User: The target is a DUF2344 domain-containing protein from Eubacteriales, possibly just one domain of it.

Target sequence: MFKVRIKFEKNEYSAYISHLDLMNTLQRSLVRAKLPVRYTEGFNPHIYLSILVPLSTGYQSQCELADFDLTTDTLPEDLAHRLNGVLPHGLRVLEVGQASRPVNQIAFCGYEVHYSSPWDASIPALFEGEVKILKHSKRGDREVVLGDYVRSLEFFPEREGFCCRCVLKAGDDPLNPSYITDILRFHDKIEREDRPLYVRQSILDGEGKDFFQIGKGK

The 65-residue minibinder starts as: MRAKAHYNRRLNLAFVLIYDDDGDFLDVAATPVKDKIVKFEDFTFIVDEENEDNGSLTIRLVEAQ

Predicted complex (target, then binder):
């Protein structure tokens, strides 16, 4: 049995596919690619598939990770090619590796958030010092300090708008980059009609290095 | 065949999610939005007011004539 981890992109075509639809699509694509995948047991078996870090609907990504098992002991060299031949628009396998590294070593996610609103040089000052936010969860709301969730946060003017590049806490108590947008809105730094583009750029370990490990080639 | 559409305001495009009759997602197509109307094959979608943090488009489906 070979435990596979793929890195795949989710672009503007696929950004609105729900988590459930993404799961089902990947499972069907594995079958259509004729890969020898491991199935669950039971009345309605399906391919065992795990997406390591869920992504909010409407977000794009260059680094999504999914795990599945092959019933063989080796990794096909053409796995990415076979999957890319059957995947719908906007989903593309970028890298293939072995799923040996435990998921709990994921510590941060890197994002770029693109705003259409005009750049305001006062924006970085909003994030200096101790910034408190009301973090929502299914257990209720709690006040937290933004800085406890932020490894890095930078703003860059763009020709039409600006970008926030940030590295945020992931794992069991993660911070979604929408909280940065909420702060900007609260202080009237972005226009009401601004619908930001959220792009996950990286999934990182505790040292801030790429979590994904490319499969051992020869 | 069933379809849902999402409006991307930044690109001024509708992304049409295509499903089979069993509800399984098949593919996505991009098509222009003109005057808050989206036409895709036999589907006509009308853009409704967006009301979500992530820029989701609410679209009322109208049968093709």
């Amino acid at each position: 049995m070979f435990k596979v981890r793929i890195k795949f992109e989710k672009n503007e075509y696929s950004a609105y596919i729900s988590h459930l639809d993404l799961m089902n699509t990947l499972q069907r694509s594995l079958v259509r690619a004729k890969l020898p995948v491991r199935y669950t047991e039971g009345f309605n078996p399906h391919i065992y598939l795990s997406i390591l870090v869920p992504l909010s609907t409407g977000y794009q990504s260059q680094c999504e990770l999914a795990d599945f098992d092959l019933t063989t002991d080796t990794l096909p060299e053409d796995l990415a090619h076979r999957l890319n031949g059957v995947l719908p628009h906007g989903l593309r396998v970028l890298e293939v590796g072995q799923a040996s590294r435990p998921v709990n070593q994921i510590a941060f996610c890197g994002y770029e958030v693109h705003y259409s609103s005009p750049w305001d040089a006062s924006i970085p000052a909003l994030f200096e010092g101790e910034v408190k936010i009301l973090k929502h969860s299914k257990r209720g709301d709690r006040e937290v300090v933004l800085g406890d969730y932020v490894r890095s946060l930078e703003f860059f003017p763009e020709r039409e708008g600006f970008c926030c590049r940030c590295v945020l806490k992931a794992g069991d108590d993660p911070l979604n980059p929408s909280y940065i947008t909420d702060i900007l809105r609260f202080h009237d730094k972005i226009e009401r009609e601004d619908r930001p583009l959220y792009v996950r750029q990286s999934i990182l370990d505790g040292e801030g290095k790429d979590f994904f490990q490319i499969g051992k080639g020869k | 065949m069933r379809a849902k559409a999402h409006y991307n305001r930044r690109l001024n495009l509708a992304f049409v999610l295509i499903y089979d009759d069993d509800g399984d997602f098949l593919d996505v197509a991009a098509t222009p939005v003109k005057d808050k109307i989206v036409k895709f094959e036999d589907f006509t979608f009308i853009v409704d007011e967006e009301n979500e943090d992530n820029g989701s488009l609410t679209i009322r489906l109208v049968e093709a004539q």

How does it sit?

Reply: Binder strand residues His6, Phe15, Val28 and Ala30 cover a target loop carrying Glu12, Tyr13 and Tyr16. The binder's Tyr19, Asp24 and Phe25 meet the target's helical Asp21, Arg28 and Thr25, respectively. Binder Asp27 hydrogen-bonds to target His89, binder Arg10 reaches target His114, and binder Glu50 pairs with target Arg195. All structures and changes in binding here are computed, not measured.

User: Binder Val28 lies against target Tyr13, while binder Ser56, in a loop, has no lasting contact. What happens to binding with V28T/S56G?

Reply: Binding probably improves, and this mutant becomes the reference. Thr28 still rests on target Tyr13 and adds a hydrogen bond to its backbone, while Gly56 grazes target Tyr16. Binder Leu17 also meets Tyr16, and Glu52 replaces Glu50 as the partner of target Arg195. Threonine offers valine's shape plus a hydroxyl, a plausible advantage, but the two changes cannot be credited separately.

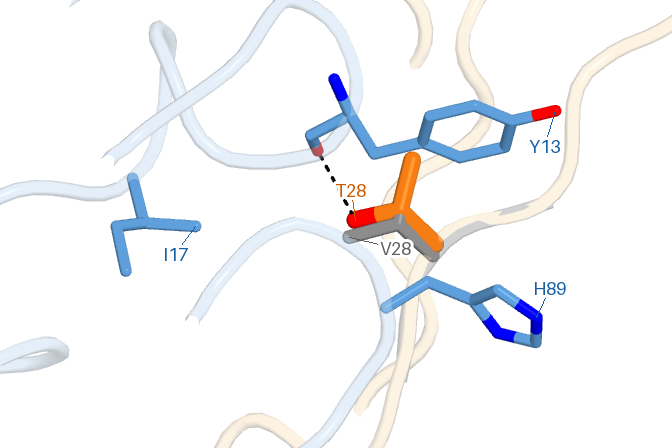
V28T with target Tyr13, Ile17 and His89, showing the old side chain in gray, the new in orange and the target's residues in blue. In every panel, a dashed line is a polar contact in that particular model; only those that persist from model to model count as bonds in the text.

User: Binder Asp53, in a loop, makes no steady contact. What consequence does D53E have?

Reply: Binding is predicted to become stronger, so the reference now includes D53E. Glu53 stays off the target too, but binder Arg9, Asn54 and Leu57 gain contacts with target Glu193, Thr57 and Gly58, respectively. The effect may be indirect, through how the loop settles.

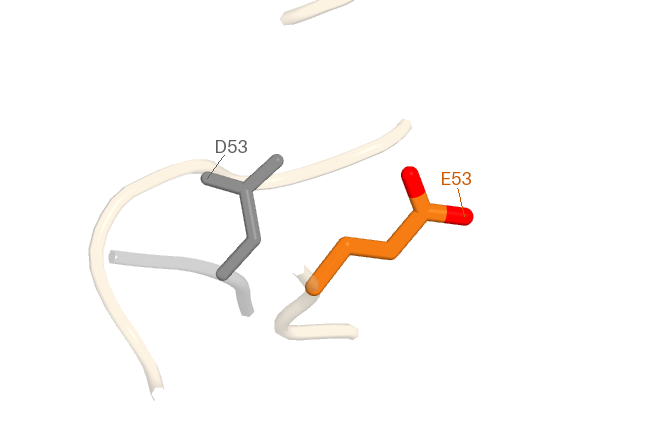
D53E, with no target residue close enough to draw.

User: The binder's loop residue Asp24 forms a salt bridge with target Arg28. How does D24N alter the interaction?

Reply: The modelled interaction is diminished, and the reference stands. Asn24 still touches Arg28, but its neutral amide cannot form the salt bridge, which is the likely cost.

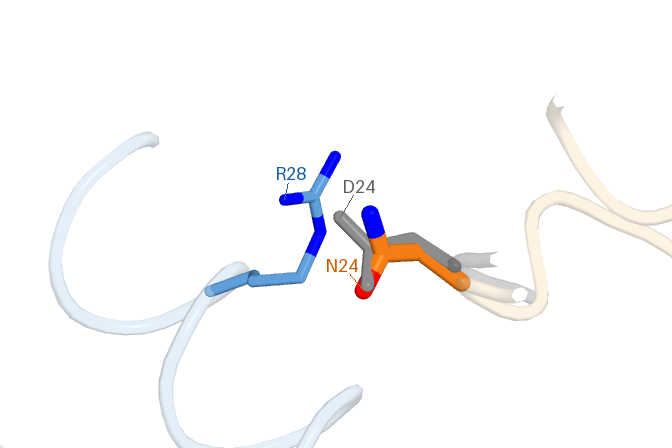
D24N beside target Arg28.

User: Binder Leu57, in a loop, lies against target Gly58, Tyr59 and Tyr198. Is changing it along with Asp24, as D24N/L57I, a help, a hindrance or neither?

Reply: A predicted hindrance, so neither change is kept. The bridge to target Arg28 is again missing, and Ile57 holds no steady contact, though binder Arg10 gains a salt bridge to target Asp194. Branching near the backbone may fit poorly at 57, but D24N is already unfavorable alone, so isoleucine's share is unclear.

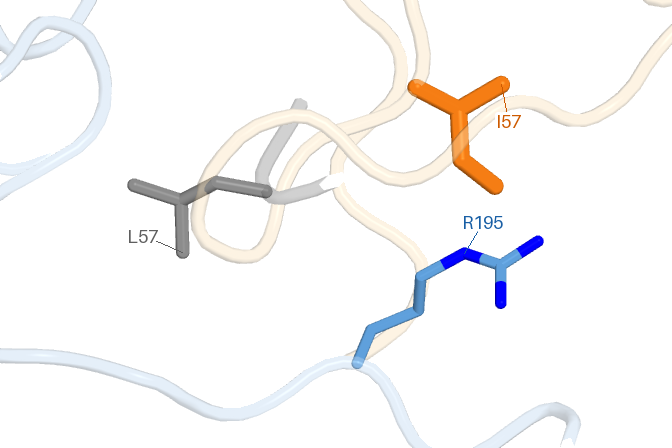
L57I near target Arg195, with the old binder laid onto the new pose.

User: Asn8, on the binder's first strand, only brushes target Glu12 and Tyr16. What happens with N8Q?

Reply: Binding probably deteriorates sharply, and the change is dropped. Gln8 brushes only Tyr16, while binder Phe15 and Leu17 lose their hold on target Tyr16 and Ile17, respectively. The longer side chain may disturb its neighbors, though its own faint contacts hardly explain so large a fall.

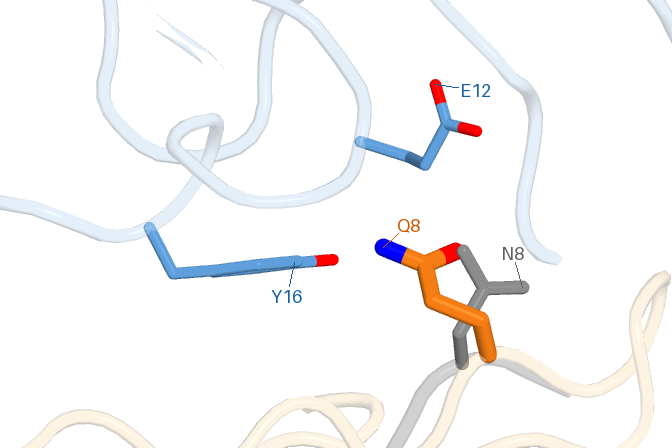
N8Q with target Glu12 and Tyr16.

User: Binder Glu49, in a loop, hydrogen-bonds through its backbone to target Arg195. What does E49Y do?

Reply: Binding is expected to weaken, leaving the reference as it is. Tyr49 has no stable contact, and Arg195 bonds to the backbone of binder Leu57 instead. Since the lost bond involved the backbone, the tyrosine may act by repositioning the loop or by removing charge near the arginine.

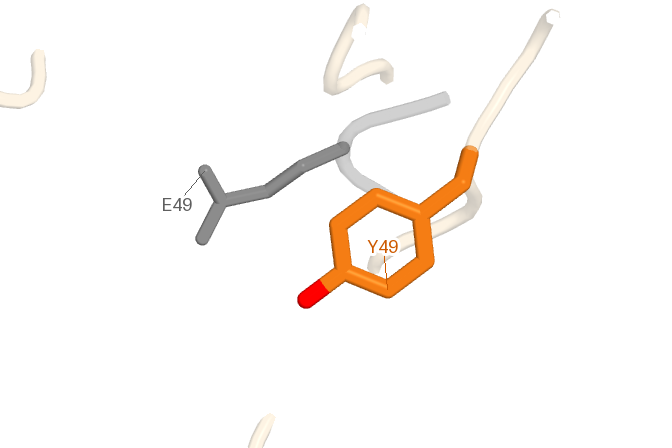
E49Y, with the old binder laid onto the new pose and no target residue close enough to draw.

User: The binder's loop residue Arg9 rests against target Glu193. How does R9P alter the interaction?

Reply: It is diminished in the prediction, and proline is not adopted. Pro9 sits against target Arg195 instead. Losing a long, positive side chain beside a glutamate could matter, as could stiffening the loop.

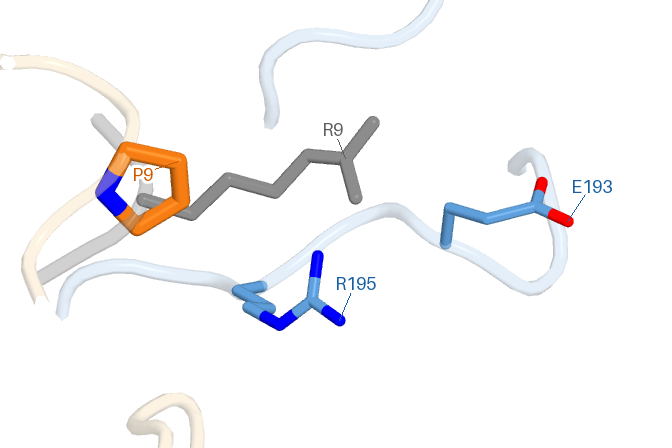
R9P with target Glu193 and Arg195.

User: Binder Asn54, in a loop, touches target Thr57. What is your verdict on N54G?

Reply: A hindrance, by the prediction, so Asn54 stays. Gly54 merely skims target Tyr16, Thr57, Gly58 and Tyr59, and binder Leu57 loses Gly58. Removing the side chain probably gives up packing and loosens the loop.

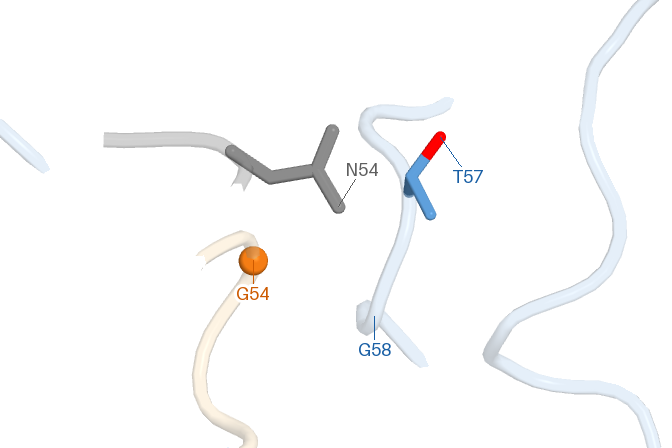
N54G with target Thr57 and Gly58, the old binder laid onto the new pose.

User: Binder Glu52, in the same loop, has a salt bridge to target Arg195. What happens with E52V?

Reply: Binding probably deteriorates, and the reference is retained. Val52 finds no lasting contact. A short, uncharged side chain cannot pair with arginine, so the missing bridge is the likely cause.

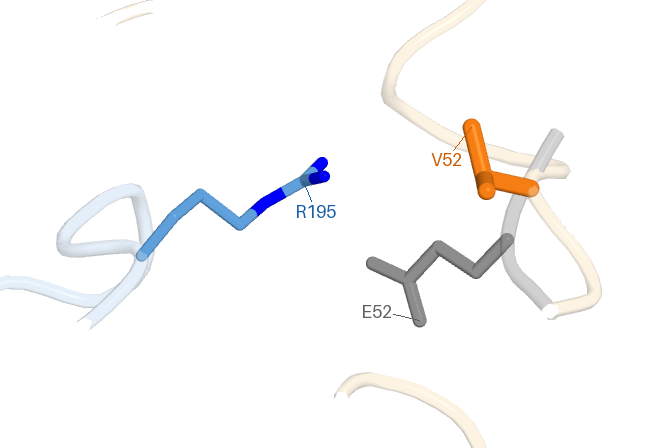
E52V near target Arg195.

User: Back at binder Arg9, which leans on target Glu193, what consequence does R9K have?

Reply: Predicted binding becomes weaker, so arginine remains. Lys9 keeps the charge but scarcely reaches Glu193. Taken with the proline mutant, this suggests that arginine's reach and broad tip matter beyond charge alone.

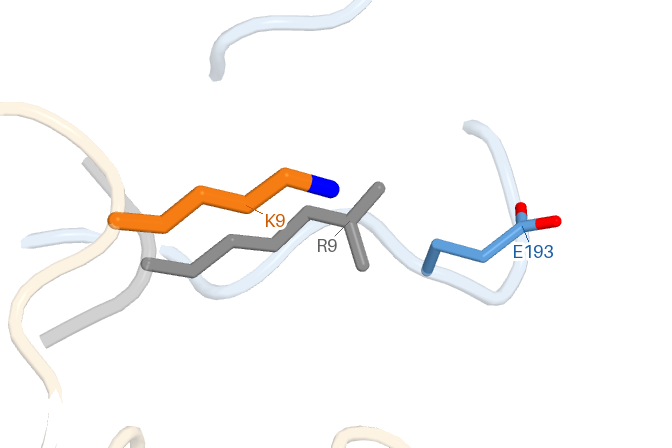
R9K beside target Glu193.

User: How does L57F, at the binder leucine lying against target Gly58, Tyr59 and Tyr198, alter the interaction?

Reply: The computed interaction is diminished, and leucine stays. Phe57 keeps none of those contacts steadily, and neighboring binder Thr58 loses target Tyr16. Isoleucine also failed to settle here, so the site seems to favor leucine's shape over hydrophobicity in general.

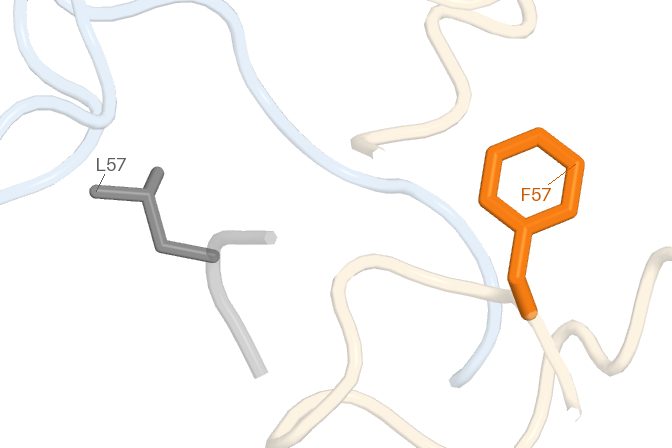
L57F, with the old binder laid onto the new pose and no target residue close enough to draw.

User: Leu17, on the binder's second strand, contacts target Tyr16 and Ile17. Does L17R help, hinder or do neither?

Reply: It is a large predicted hindrance and is discarded. Arg17 still touches both residues, but it brings a charge against an aromatic and aliphatic patch. Shielding that charge from water without a partner is probably costly.

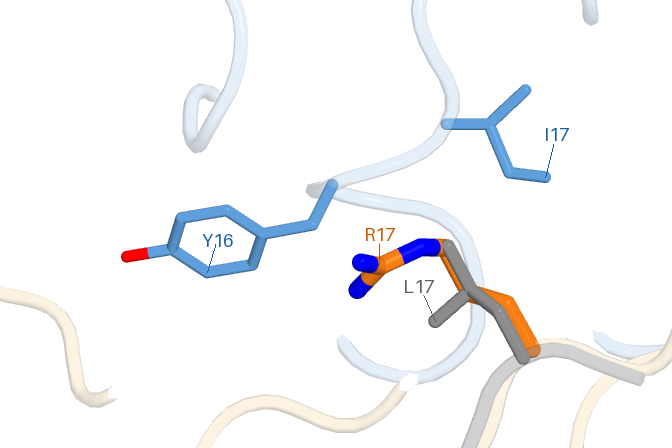
L17R against target Tyr16 and Ile17.

User: The binder's loop residue Ile59 lies against target Arg195. What happens with I59T?

Reply: Binding probably deteriorates, so the reference holds. Thr59 loses that contact, and the bridge from binder Asp24 to target Arg28 also disappears. The smaller, polar threonine may offer too little surface for arginine's hydrocarbon stem.

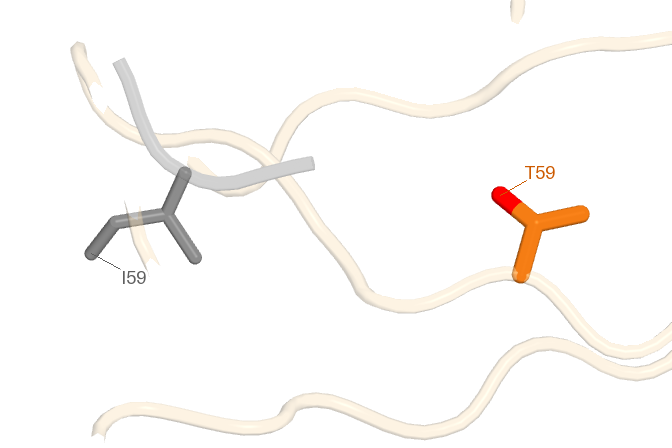
I59T, with the old binder laid onto the new pose and no target residue close enough to draw.

User: What consequence does D24S have, at the binder aspartate paired with target Arg28?

Reply: Binding is expected to become weaker, and Asp24 is kept. Ser24 hardly reaches Arg28. Serine and asparagine both forfeit the salt bridge, which points to negative charge as the useful feature.

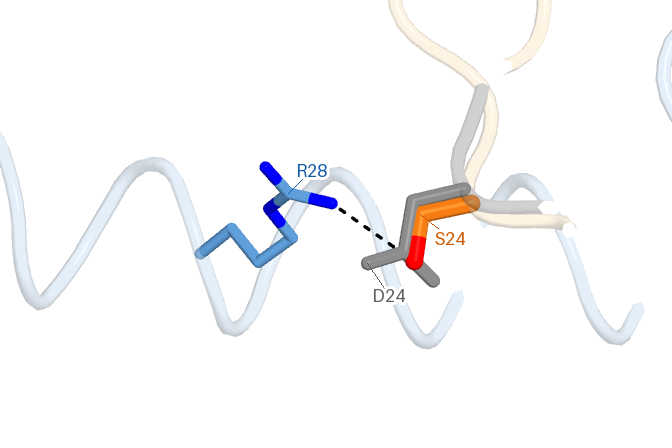
D24S beside target Arg28.

User: Tyr19, on the binder's second strand, touches and hydrogen-bonds to target Asp21. How does Y19F alter the interaction?

Reply: The predicted interaction is greatly diminished, so tyrosine stays. Phe19 still lies against Asp21 but lacks the hydroxyl for the hydrogen bond. That probably leaves the carboxylate partly covered by a ring that cannot satisfy it.

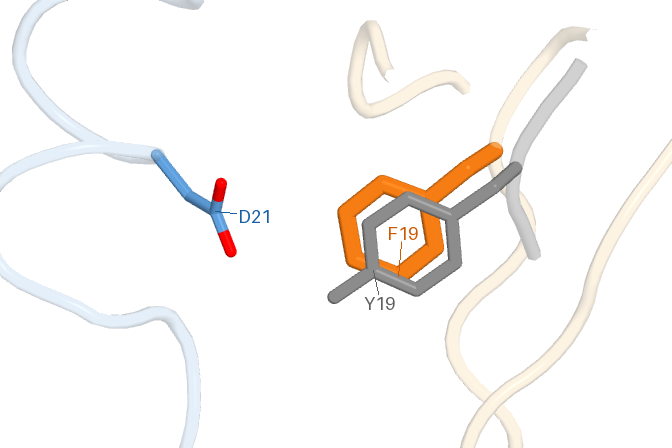
Y19F beside target Asp21.

User: Binder Asp20, in a loop, only grazes target Arg28. What is your verdict on D20S?

Reply: A hindrance in the model, and it is not carried forward. Ser20 has no steady contact. Aspartate may attract Arg28 from a distance or support the binder's turn, but the contacts do not settle which.

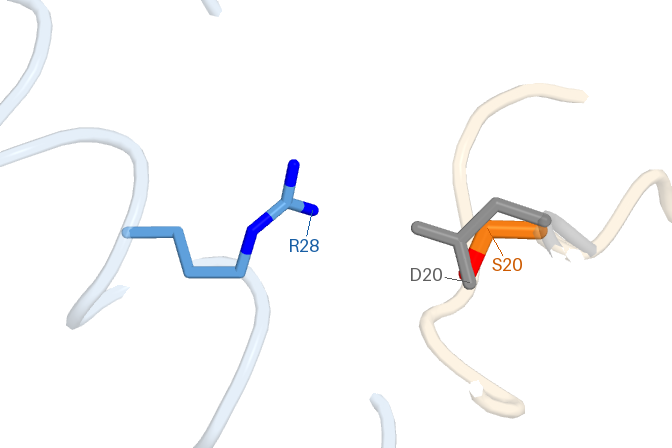
D20S near target Arg28.

User: Binder Asn8 brushes target Glu12 and Tyr16, and binder Arg9 rests on target Glu193. What happens with N8Q/R9P together?

Reply: Binding probably deteriorates, though less steeply than with N8Q alone, and the reference is unchanged. Gln8 grazes Tyr16 and Pro9 meets target Arg195. Binder Asn54 and Gly56 gain hydrogen bonds to target Thr57 and Tyr16, while binder Leu57 loses target Gly58 and Tyr59. That rearrangement may offset part of the cost, so the penalties do not simply add.

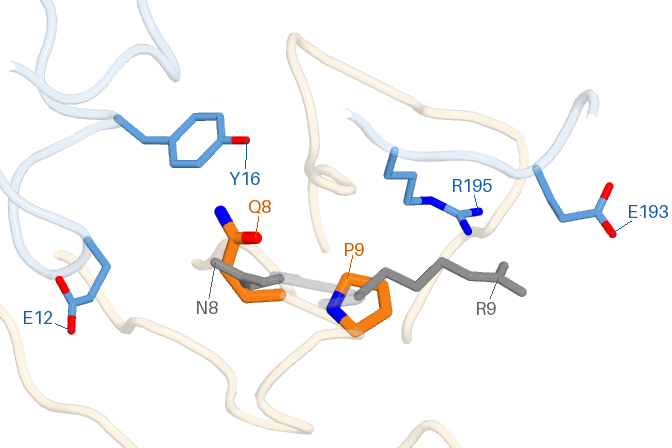
N8Q/R9P with target Glu12, Tyr16, Glu193 and Arg195.

User: In the reference, binder Gly56 makes only glancing contact with target Arg195. What consequence does G56W have?

Reply: Binding is predicted to become much weaker, and glycine is retained. Trp56 lies against target Tyr16, but binder Phe15 loses that residue and binder Leu57 loses target Gly58. The bulky ring may crowd the site or force the loop into a poorer shape.

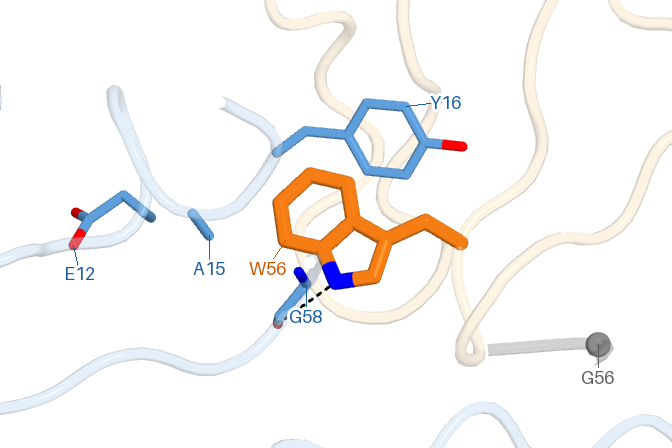
G56W with target Glu12, Ala15, Tyr16 and Gly58, the old binder laid onto the new pose.

User: Which design comes out best overall?

Reply: The one carrying V28T/D53E/S56G. It is predicted to bind far better than the start, with a confidently modelled interface.

Its sequence is: MRAKAHYNRRLNLAFVLIYDDDGDFLDTAATPVKDKIVKFEDFTFIVDEENEENGGLTIRLVEAQ

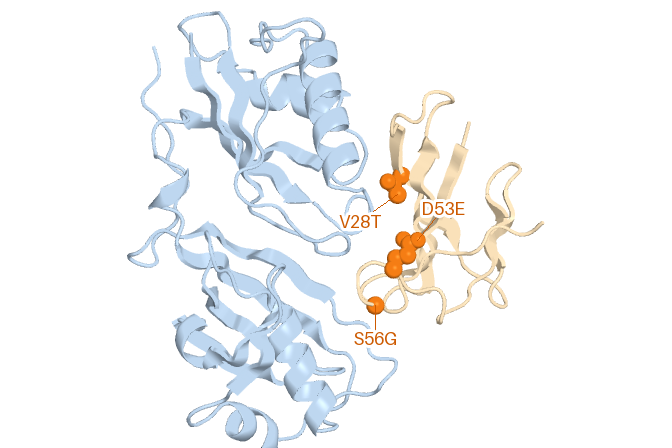
The whole final complex, with the target in pale blue, the binder in pale orange and side chains that differ from the start as orange spheres.

User: What does this target want from a binder?

Reply: The predictions favor uncharged packing over target Tyr13, Tyr16 and Ile17, supplied by binder Phe15, Leu17 and Thr28, with the threonine also bonding to Tyr13's backbone. Every rejected mutant loses the contact between Phe15 and Tyr16, so that loss says little about any particular change.

Around this patch, they favor matched polar partners: a tyrosine hydroxyl at binder position 19 for target Asp21, aspartates at 20 and 24 near target Arg28, glutamates at 49 and 52 near target Arg195, and arginine at 9 for target Glu193. Binder Arg10, Phe25 and Asp27 also hold contacts throughout from start to final design, but go untested.

Shape appears to matter too, with the binder doing best with asparagine at 8 and 54, glutamate at 53, glycine at 56, leucine at 57 and isoleucine at 59. The predictions argue most strongly against a positive charge at 17, removing the hydroxyl at 19, lengthening Asn8 on its own and placing a bulky ring at 56.